Mutating a nanobody against a YlxR family protein

The target was a YlxR family protein from Actinomycetes.

Target sequence: MVSPNRSRKGSARAQPVRTCIGCRDRVTPSELIRIVAVVSGSAVTAVPDPRRSAPGRGAHLHPSLACLELAVRRKAFTRALRVEGQIELAAVKAYLGDPEGSLTSPPDQVSSTTTSPPGGAHR

Starting nanobody, numbered sequentially rather than by an antibody scheme: QVQLQESGGGLVQAGGSLRLSCAASRSLSSIDEMNWYRQPPGMQRELVATIHSDGIIIYADSVKGRFTISRDRARNTVYLQMNSLKPEDTGVYYCNAAIEVGPDYDFDQYWGQGTQVTVSS

The predicted pose of the binder on its target:
């Protein structure tokens, strides 16, 4: 019995695959959203990184409530992101409810944004 | 590489009990998680219980208070004690071993062949 990931060892960057932290399937990164931890003082927030541009350690999740619930049940966010304590998930929940990528439009969404009301699962 | 063998399934009346066993081919100390999953008829496989190498235990909400996961490191065996069984607990129960690989929170996973649990009303 051969471990698939270990068999490909010997060349970095041949083809990235990632584990969904909820369901544990190994898939191409295009099927998953990348999530990073943002630490501010003692607070830790899980933040979607749909452009895969944020530095640091990332976790990957199917963009579905089913996989989010599994990840919460498994306590996977804190383990995958190597952080301690509680981690705030509101931004991830908002992203899953608004596939328009609301996190990628921070304070400068004054002009053409039509989001009302803001709500994760409502959308 | 890990080989897993489940045992202990069977037919039981509602309210009854069963104890599932999963023998692993290597030391449990070298395995990051031991999991029980189940697949109800016509449904997708779902997580039932986890015991992590550091001793943290997690249960699905539907089984909390009725099921207990435990391990015997000397025998490299994980157990699932299932009490107060309901017809909804019917399904194939799979043992799963997960070993973290690489820096990206990836896992090699190993599965047993499954054991049938049938709970009659």
């Amino acid at each position: 019995m051969v471990s698939p990931n270990r068999s490909r060892k010997g060349s970095a960057r041949a083809q990235p695959v990632r584990t969904c932290i909820g369901c544990r399937d190994r898939v191409t990164p295009s099927e998953l959203i990348r999530i990073v931890a943002v630490v501010s003082g003692s607070a830790v927030t899980a933040v979607p990184d749909p452009r895969r541009s944020a530095p640091g350690r990332g976790a990957h999740l199917h963009p579905s409530l089913a996989c989010l619930e599994l990840a919460v049940r498994r306590k996977a966010f804190t383990r995958a992101l190597r952080v301690e304590g509680q981690i705030e998930l509101a931004a991830v929940k908002a992203y899953l409810g608004d596939p328009e990528g609301s996190l990628t439009s921070p304070p400068d969404q004054v002009s053409s944004t039509t989001t009302s009301p803001p709500g994760g699962a409502h959308r | 590489q890990v080989q897993l063998q489940e045992s202990g399934g069977g037919l039981v009346q509602a309210g009854g009990s069963l104890r599932l066993s999963c023998a692993a081919s290597r030391s449990l100390s070298s395995i990051d998680e031991m999991n029980w999953y189940r697949q109800p008829p016509g449904m997708q496989r779902e997580l039932v219980a986890t015991i992590h190498s550091d001793g943290i235990i997690i249960y699905a909400d539907s089984v909390k208070g009725r099921f207990t996961i435990s391990r015997d490191r000397a025998r490299n065996t994980v157990y699932l004690q299932m009490n107060s069984l309901k017809p909804e607990d019917t399904g194939v129960y799979y043992c799963n071993a997960a070993i973290e690989v690489g820096p990206d929170y990836d896992f090699d996973q190993y599965w047993g062949q499954g054991t049938q649990v049938t709970v009659s009303s």

All structures and binding effects described here were predicted by computation, and none was measured.

The first mutant carried S53N, in the nanobody's CDR2 loop, and its predicted binding was stronger than that of the starting design. Neither Ser53 nor the larger Asn53 made lasting contact with the target, so the contacts did not explain the gain. S53N was carried forward.

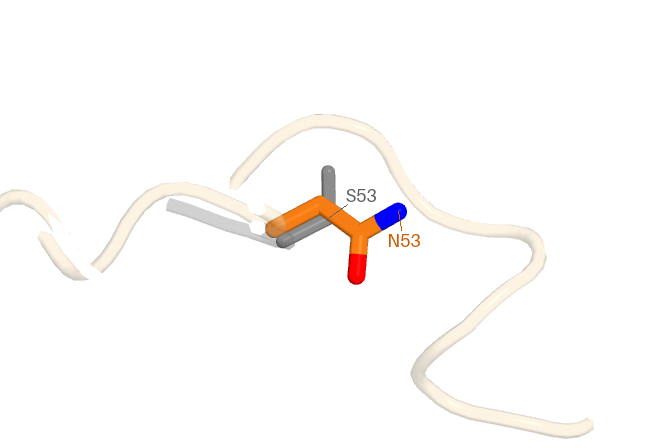
S53N, with no target residue near enough to draw; close-ups show the old side chain in gray, the new one in orange and any target residues in blue. Dashes in these pictures mark polar contacts in a single prediction; the text counts only contacts that most of the models share.

H52D/I99V/D106N, with one mutation in CDR2 and two in CDR3, was predicted to weaken binding greatly. In the best design so far, the binder's His52 rested against target Arg79, its Asp106 hydrogen-bonded to target Thr19 and formed a salt bridge with target Arg26, and its Ile99 had no steady partner. The mutant could not be placed reliably on the target, so its contacts were unknown, and no single mutation could be blamed from this result.

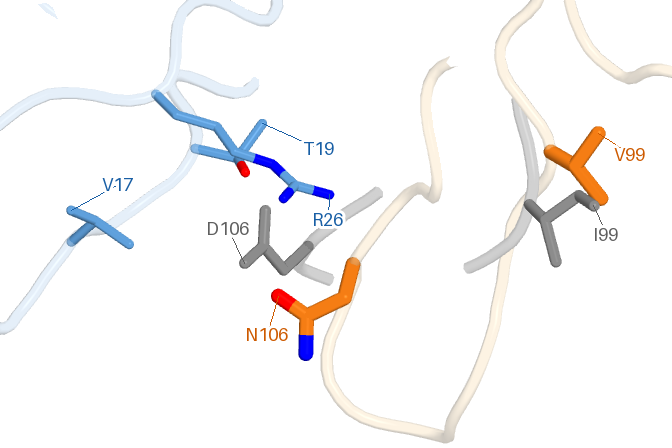
D106N and I99V, with target Val17, Thr19 and Arg26.

For E33W/V101Q/P103Y, spanning CDR1 and CDR3, predicted binding was far weaker. The binder's Glu33 had formed salt bridges with target Arg24 and Arg74, Val101 had grazed target Arg26, and the backbone of Pro103 had accepted a hydrogen bond from target Arg57. No dependable complex emerged. Trading a negative charge between arginines for a bulky indole may have been costly, but the three mutations were not separated.

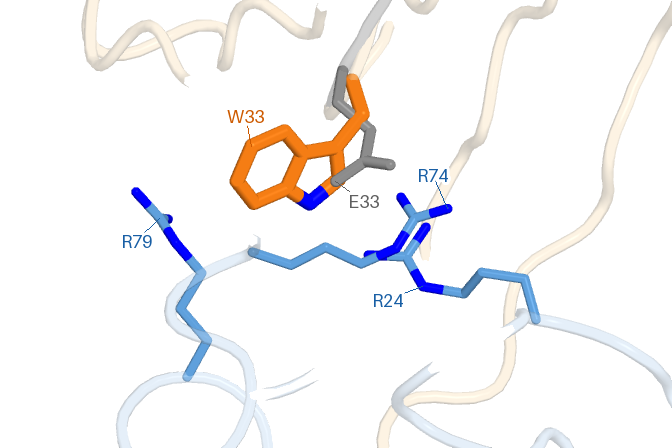
E33W laid onto the earlier design's pose, with target Arg24, Arg74 and Arg79.

T50I, in CDR2, was predicted to diminish binding. The binder's Thr50 had no consistent target contact at this stage, whereas Ile50 lay against Arg74 in a target helix, and the nanobody shifted its position. A small hydroxyl-bearing side chain may have suited this charged neighborhood better than a larger hydrocarbon. Gaining a contact did not in itself improve the design.

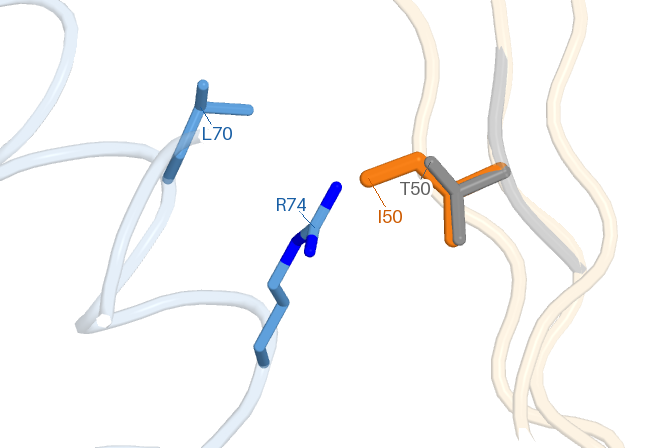
T50I, with the old binder laid onto the new pose beside target Leu70 and Arg74.

With Y105F, in CDR3, predicted binding was weaker. Phe105 packed against target Ile21, Arg79 and Ala80 just as Tyr105 had, and the binder's Asp106 even gained a hydrogen bond to the backbone of target Thr19. The contacts left it unclear why removing the tyrosine hydroxyl mattered. Tyr105 stayed.

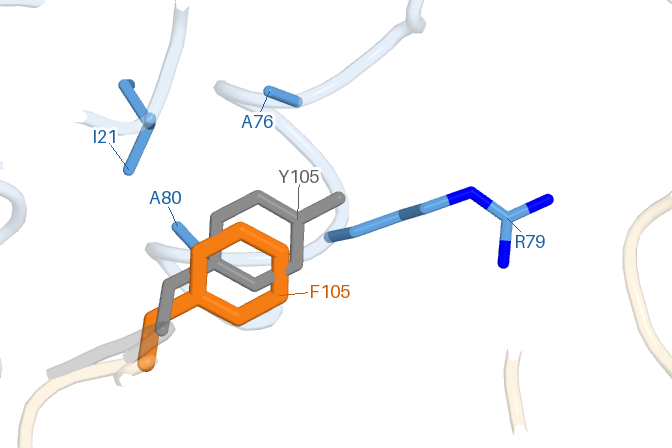
Y105F, with the old binder laid onto the new pose beside target Ile21, Ala76, Arg79 and Ala80.

H52D/I56N/Q109M, which altered CDR2 twice and CDR3 once, was predicted to diminish binding sharply. Beforehand, the binder's His52 lay against target Arg79, Ile56 brushed the same arginine, and Gln109 both packed against target Arg24 and hydrogen-bonded to its backbone. The mutant had no trustworthy pose. It shared H52D with an earlier unsuccessful combination, although methionine also lacked the hydrogen-bonding amide of Gln109.

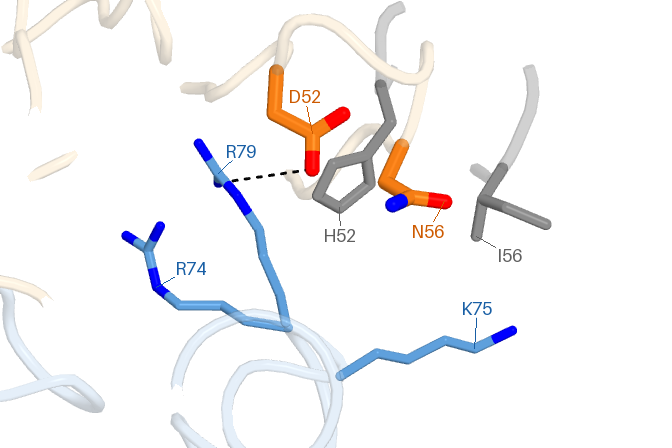
H52D and I56N, with target Arg74, Lys75 and Arg79.

H52D alone made predicted binding far weaker. An aspartate near target Arg79 might have looked like a natural salt bridge, yet no reliable complex was obtained. The flat histidine ring probably offered the arginine a packing surface that a short carboxylate could not. This mutation was damaging enough to account for both combinations that contained it, though that did not show their other mutations to be harmless.

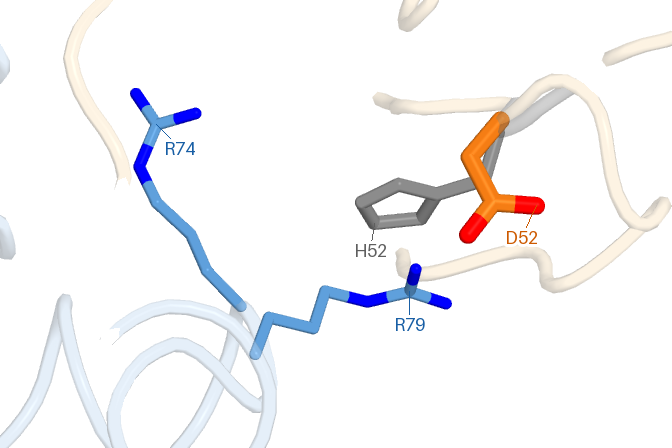
H52D laid onto the earlier design's pose, with target Arg74 and Arg79.

F107G, in CDR3, was predicted to weaken binding severely. The binder's Phe107 had packed against Arg24 on a target strand while its backbone hydrogen-bonded to target Arg26. With glycine there, the nanobody found no convincing placement. Removing the side chain took away a packing surface and may also have made the loop too flexible.

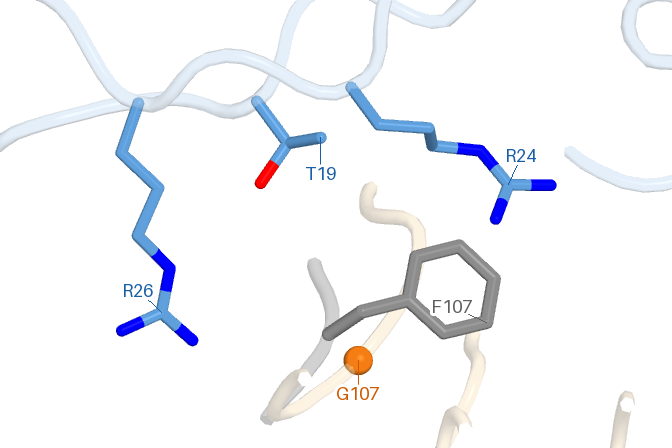
F107G laid onto the earlier design's pose, with target Thr19, Arg24 and Arg26.

F107L, at the same position, was predicted to boost binding. Leu107 kept the contacts with target Arg24 and Arg26 and also packed against target Thr19. The pose shifted, and the binder's Asp104 gained a salt bridge to target Arg34 while settling against target Gly58 and hydrogen-bonding to its backbone. In exchange, binder Ile58 left target Arg73, binder Tyr105 left target Arg79, and binder Asp108 lost its salt bridge to target Arg26. A smaller but still hydrophobic side chain may have let CDR3 seat more snugly. F107L joined S53N in the best design so far.

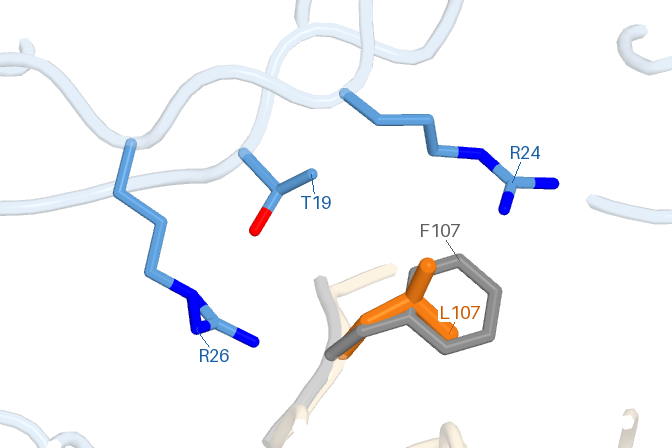
F107L, with the old binder laid onto the new pose beside target Thr19, Arg24 and Arg26.

E33D/I56E/D106N, with a mutation in each CDR, was predicted to strengthen binding. The binder's shorter Asp33 kept the salt bridge to target Arg24 but lost that to Arg74. Where Ile56 had only skimmed target Arg79, Glu56 packed against it and formed salt bridges with it and with target Lys75. Asn106 gave up the aspartate's salt bridge to target Arg18 but still packed there, kept its hydrogen bonds to target Thr19, and added one to the backbone of target Val17.

The pose moved again, with the backbone of binder Leu107 gaining a hydrogen bond to target Thr19 and binder Asp104 parting from target His60. A new acid beside a lysine and an arginine was a plausible source of the gain, but this mutant could not assign the credit. All three mutations were carried forward.

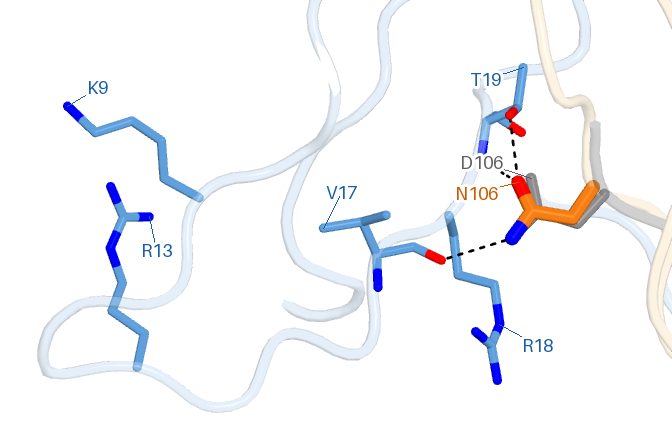
D106N, with target Lys9, Arg13, Val17, Arg18 and Thr19.

With D104F, in CDR3, predicted binding was much weaker. The binder's Asp104 had paired with target Arg34 and nestled against target Gly58, hydrogen-bonding to its backbone. The mutant yielded no credible pose. A phenyl ring could not make those polar interactions and may have been too large for the space beside this target loop.

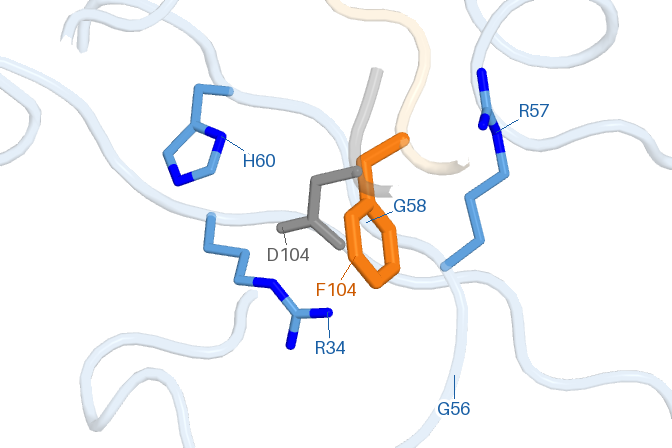
D104F laid onto the earlier design's pose, with target Arg34, Gly56, Arg57, Gly58 and His60.

D104S was predicted to diminish binding, though less than D104F. Ser104 lost the hold on target Arg34 and Gly58 and made only glancing contact with target Arg18 and Arg57. Its neighbor Tyr105 lost a backbone hydrogen bond to target Gly58 and its packing against target Ala59. Farther away, binder Ile58 gained contact with target Lys75, while binder Thr50 lost a hydrogen bond it had by then formed to target Arg74. Since a small polar residue also fell short, the carboxylate itself appeared to anchor this stretch of CDR3.

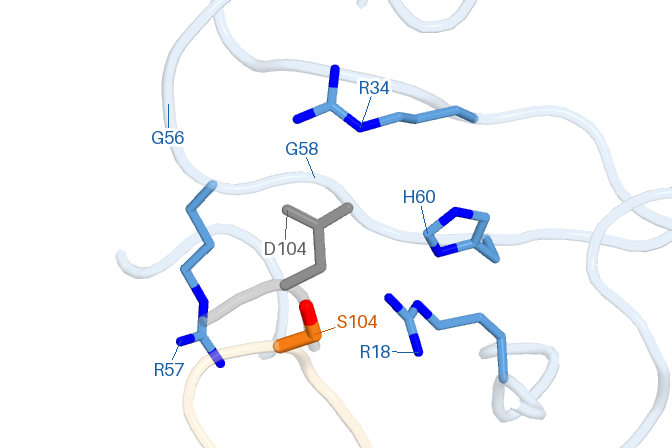
D104S, with target Arg18, Arg34, Arg57, Gly58 and His60.

D33E restored the original CDR1 residue and left predicted binding about the same. Glu33 reached target Arg74 as well as Arg24, but the added salt bridge brought no evident benefit. Either acid seemed adequate, and the binder retained Asp33.

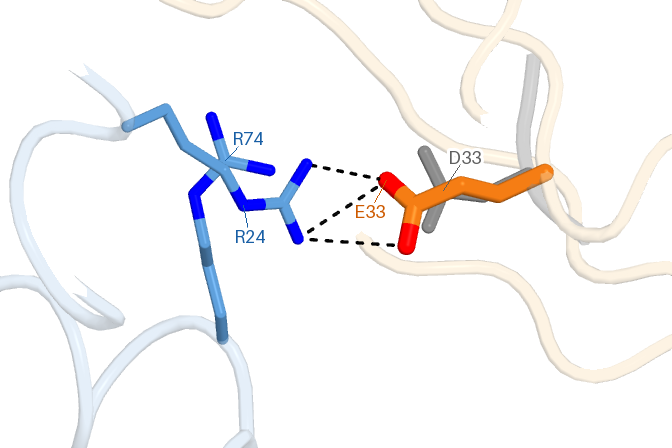
D33E, with target Arg24 and Arg74.

After N106D, a reversion in CDR3, predicted binding was essentially unchanged. Asp106 still packed against target Arg18 and hydrogen-bonded to target Thr19, exchanging the bond to target Val17 for a salt bridge to target Arg26. Binder Thr50 lost its bond to target Arg74. The similar shape and shared contacts of aspartate and asparagine apparently mattered more than the negative charge. Asn106 was kept.

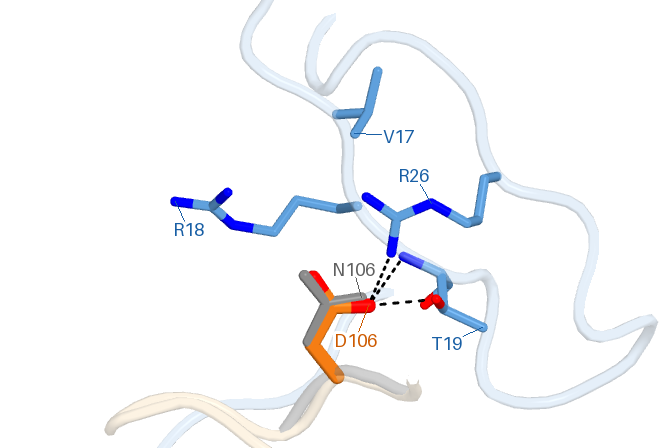
N106D, with target Val17, Arg18, Thr19 and Arg26.

D33E/E56N/N106D combined both reversions with a CDR2 mutation and was predicted to weaken binding greatly. The binder's Glu33 paired with target Arg24 and Arg74, and Asp106 held target Thr19 but no longer Val17 or Arg18. Neutral Asn56 scarcely reached target Lys75 and Arg79, where Glu56 had formed salt bridges. Binder Asp104 regained contact with target His60, and binder Thr50 lost its bond to target Arg74. Because each reversion alone was tolerated, losing Glu56 was the likeliest cause, although E56N was never tried alone and the mutations may have interacted.

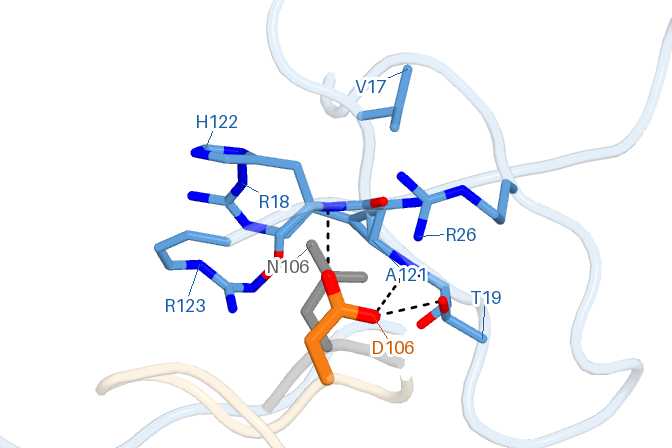
N106D within D33E/E56N/N106D, with target residues including Val17, Arg18, Thr19 and Arg26.

L107E, in CDR3, gave far weaker predicted binding. The binder's Leu107 had lain against target Thr19 and Arg24, with backbone hydrogen bonds to target Thr19 and Arg26, and the glutamate mutant could not be positioned with any certainty. Despite the nearby positive charges, this spot seemed to favor nonpolar packing, which an arginine can support through its hydrocarbon stem.

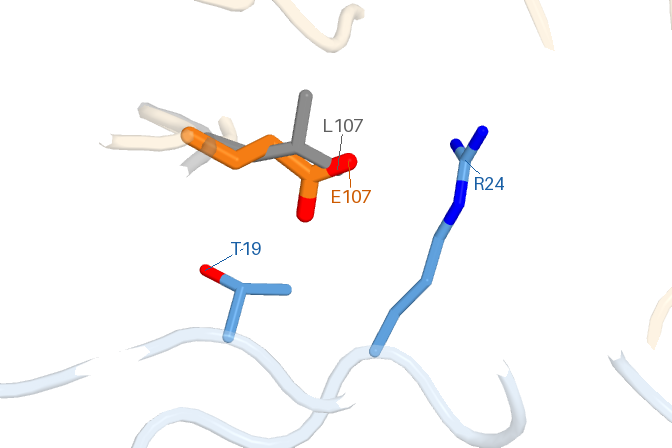
L107E laid onto the earlier design's pose, with target Thr19 and Arg24.

L107D was predicted to diminish binding steeply. Asp107 kept the backbone hydrogen bonds and the packing against target Thr19, added a hydrogen bond to that threonine, and replaced packing against target Arg24 with a salt bridge. Meanwhile, the binder's Tyr37 and Thr50 lost their hydrogen bonds to target Arg74. The new polar contacts probably could not repay those losses and the cost of stripping water from a carboxylate. Leu107 remained.

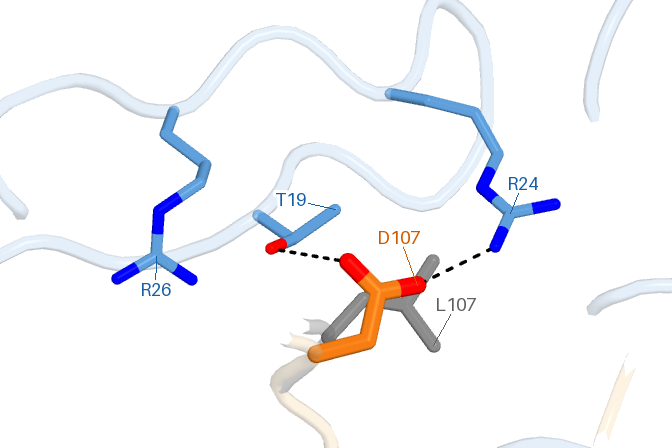
L107D, with target Thr19, Arg24 and Arg26.

For N106R, in CDR3, predicted binding was much weaker. The binder's Asn106 had fitted against target Val17, Arg18 and Thr19, and no reliable arrangement was found with arginine in its place. A long, positive side chain plausibly met both crowding and repulsion at a site that had accepted compact neutral and acidic residues.

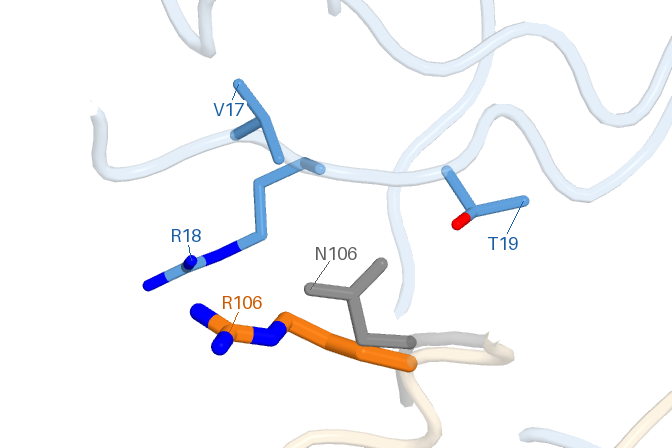
N106R laid onto the earlier design's pose, with target Val17, Arg18 and Thr19.

The best design overall carried E33D/S53N/I56E/D106N/F107L. Its predicted binding was far stronger than that of the starting nanobody, and its interface was modelled with confidence.

Final sequence: QVQLQESGGGLVQAGGSLRLSCAASRSLSSIDDMNWYRQPPGMQRELVATIHNDGEIIYADSVKGRFTISRDRARNTVYLQMNSLKPEDTGVYYCNAAIEVGPDYNLDQYWGQGTQVTVSS

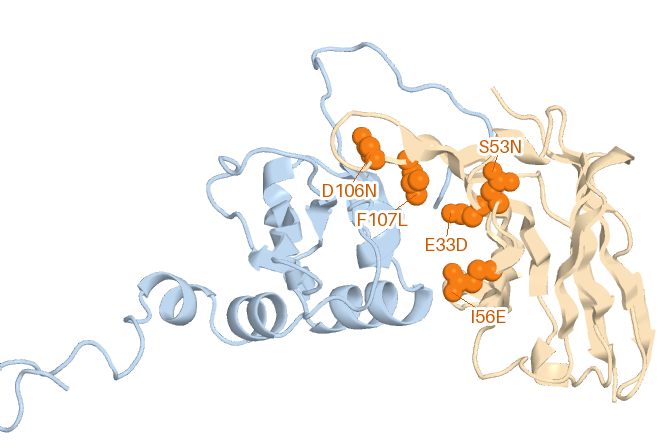
The whole final complex, with the target in pale blue, the binder in pale orange and the side chains that differ from the start as orange spheres.

Against this arginine-rich target, the predictions favored acids at particular binder positions: Asp or Glu at 33 facing target Arg24, Asp104 facing target Arg34 and Gly58, and probably Glu56 facing target Lys75 and Arg79. They favored packing surfaces alongside those acids, with His52 against target Arg79, Tyr105 against target Thr19, Ile21, Ala59 and Ala80, and a hydrophobic residue at 107, preferably leucine, against target Thr19 and Arg24. Position 106 suited a compact hydrogen-bonding residue, Asn or Asp, beside target Thr19. Thr was preferred to Ile at 50, and Asn to Ser at 53, the latter for no visible reason. The binder's framework Tyr37 and Leu47, along with Asp54, Ile58, Glu100, Pro103, Asp108 and Gln109, also contacted the target but were never changed individually.

The predictions disfavored removing the acid at 104, putting arginine at 106, dropping the hydroxyl of Tyr105 or reducing 107 to glycine. They also argued against adding an acid simply because an arginine was near: at binder positions 52 and 107, replacing a packing side chain with a carboxylate made predicted binding far weaker.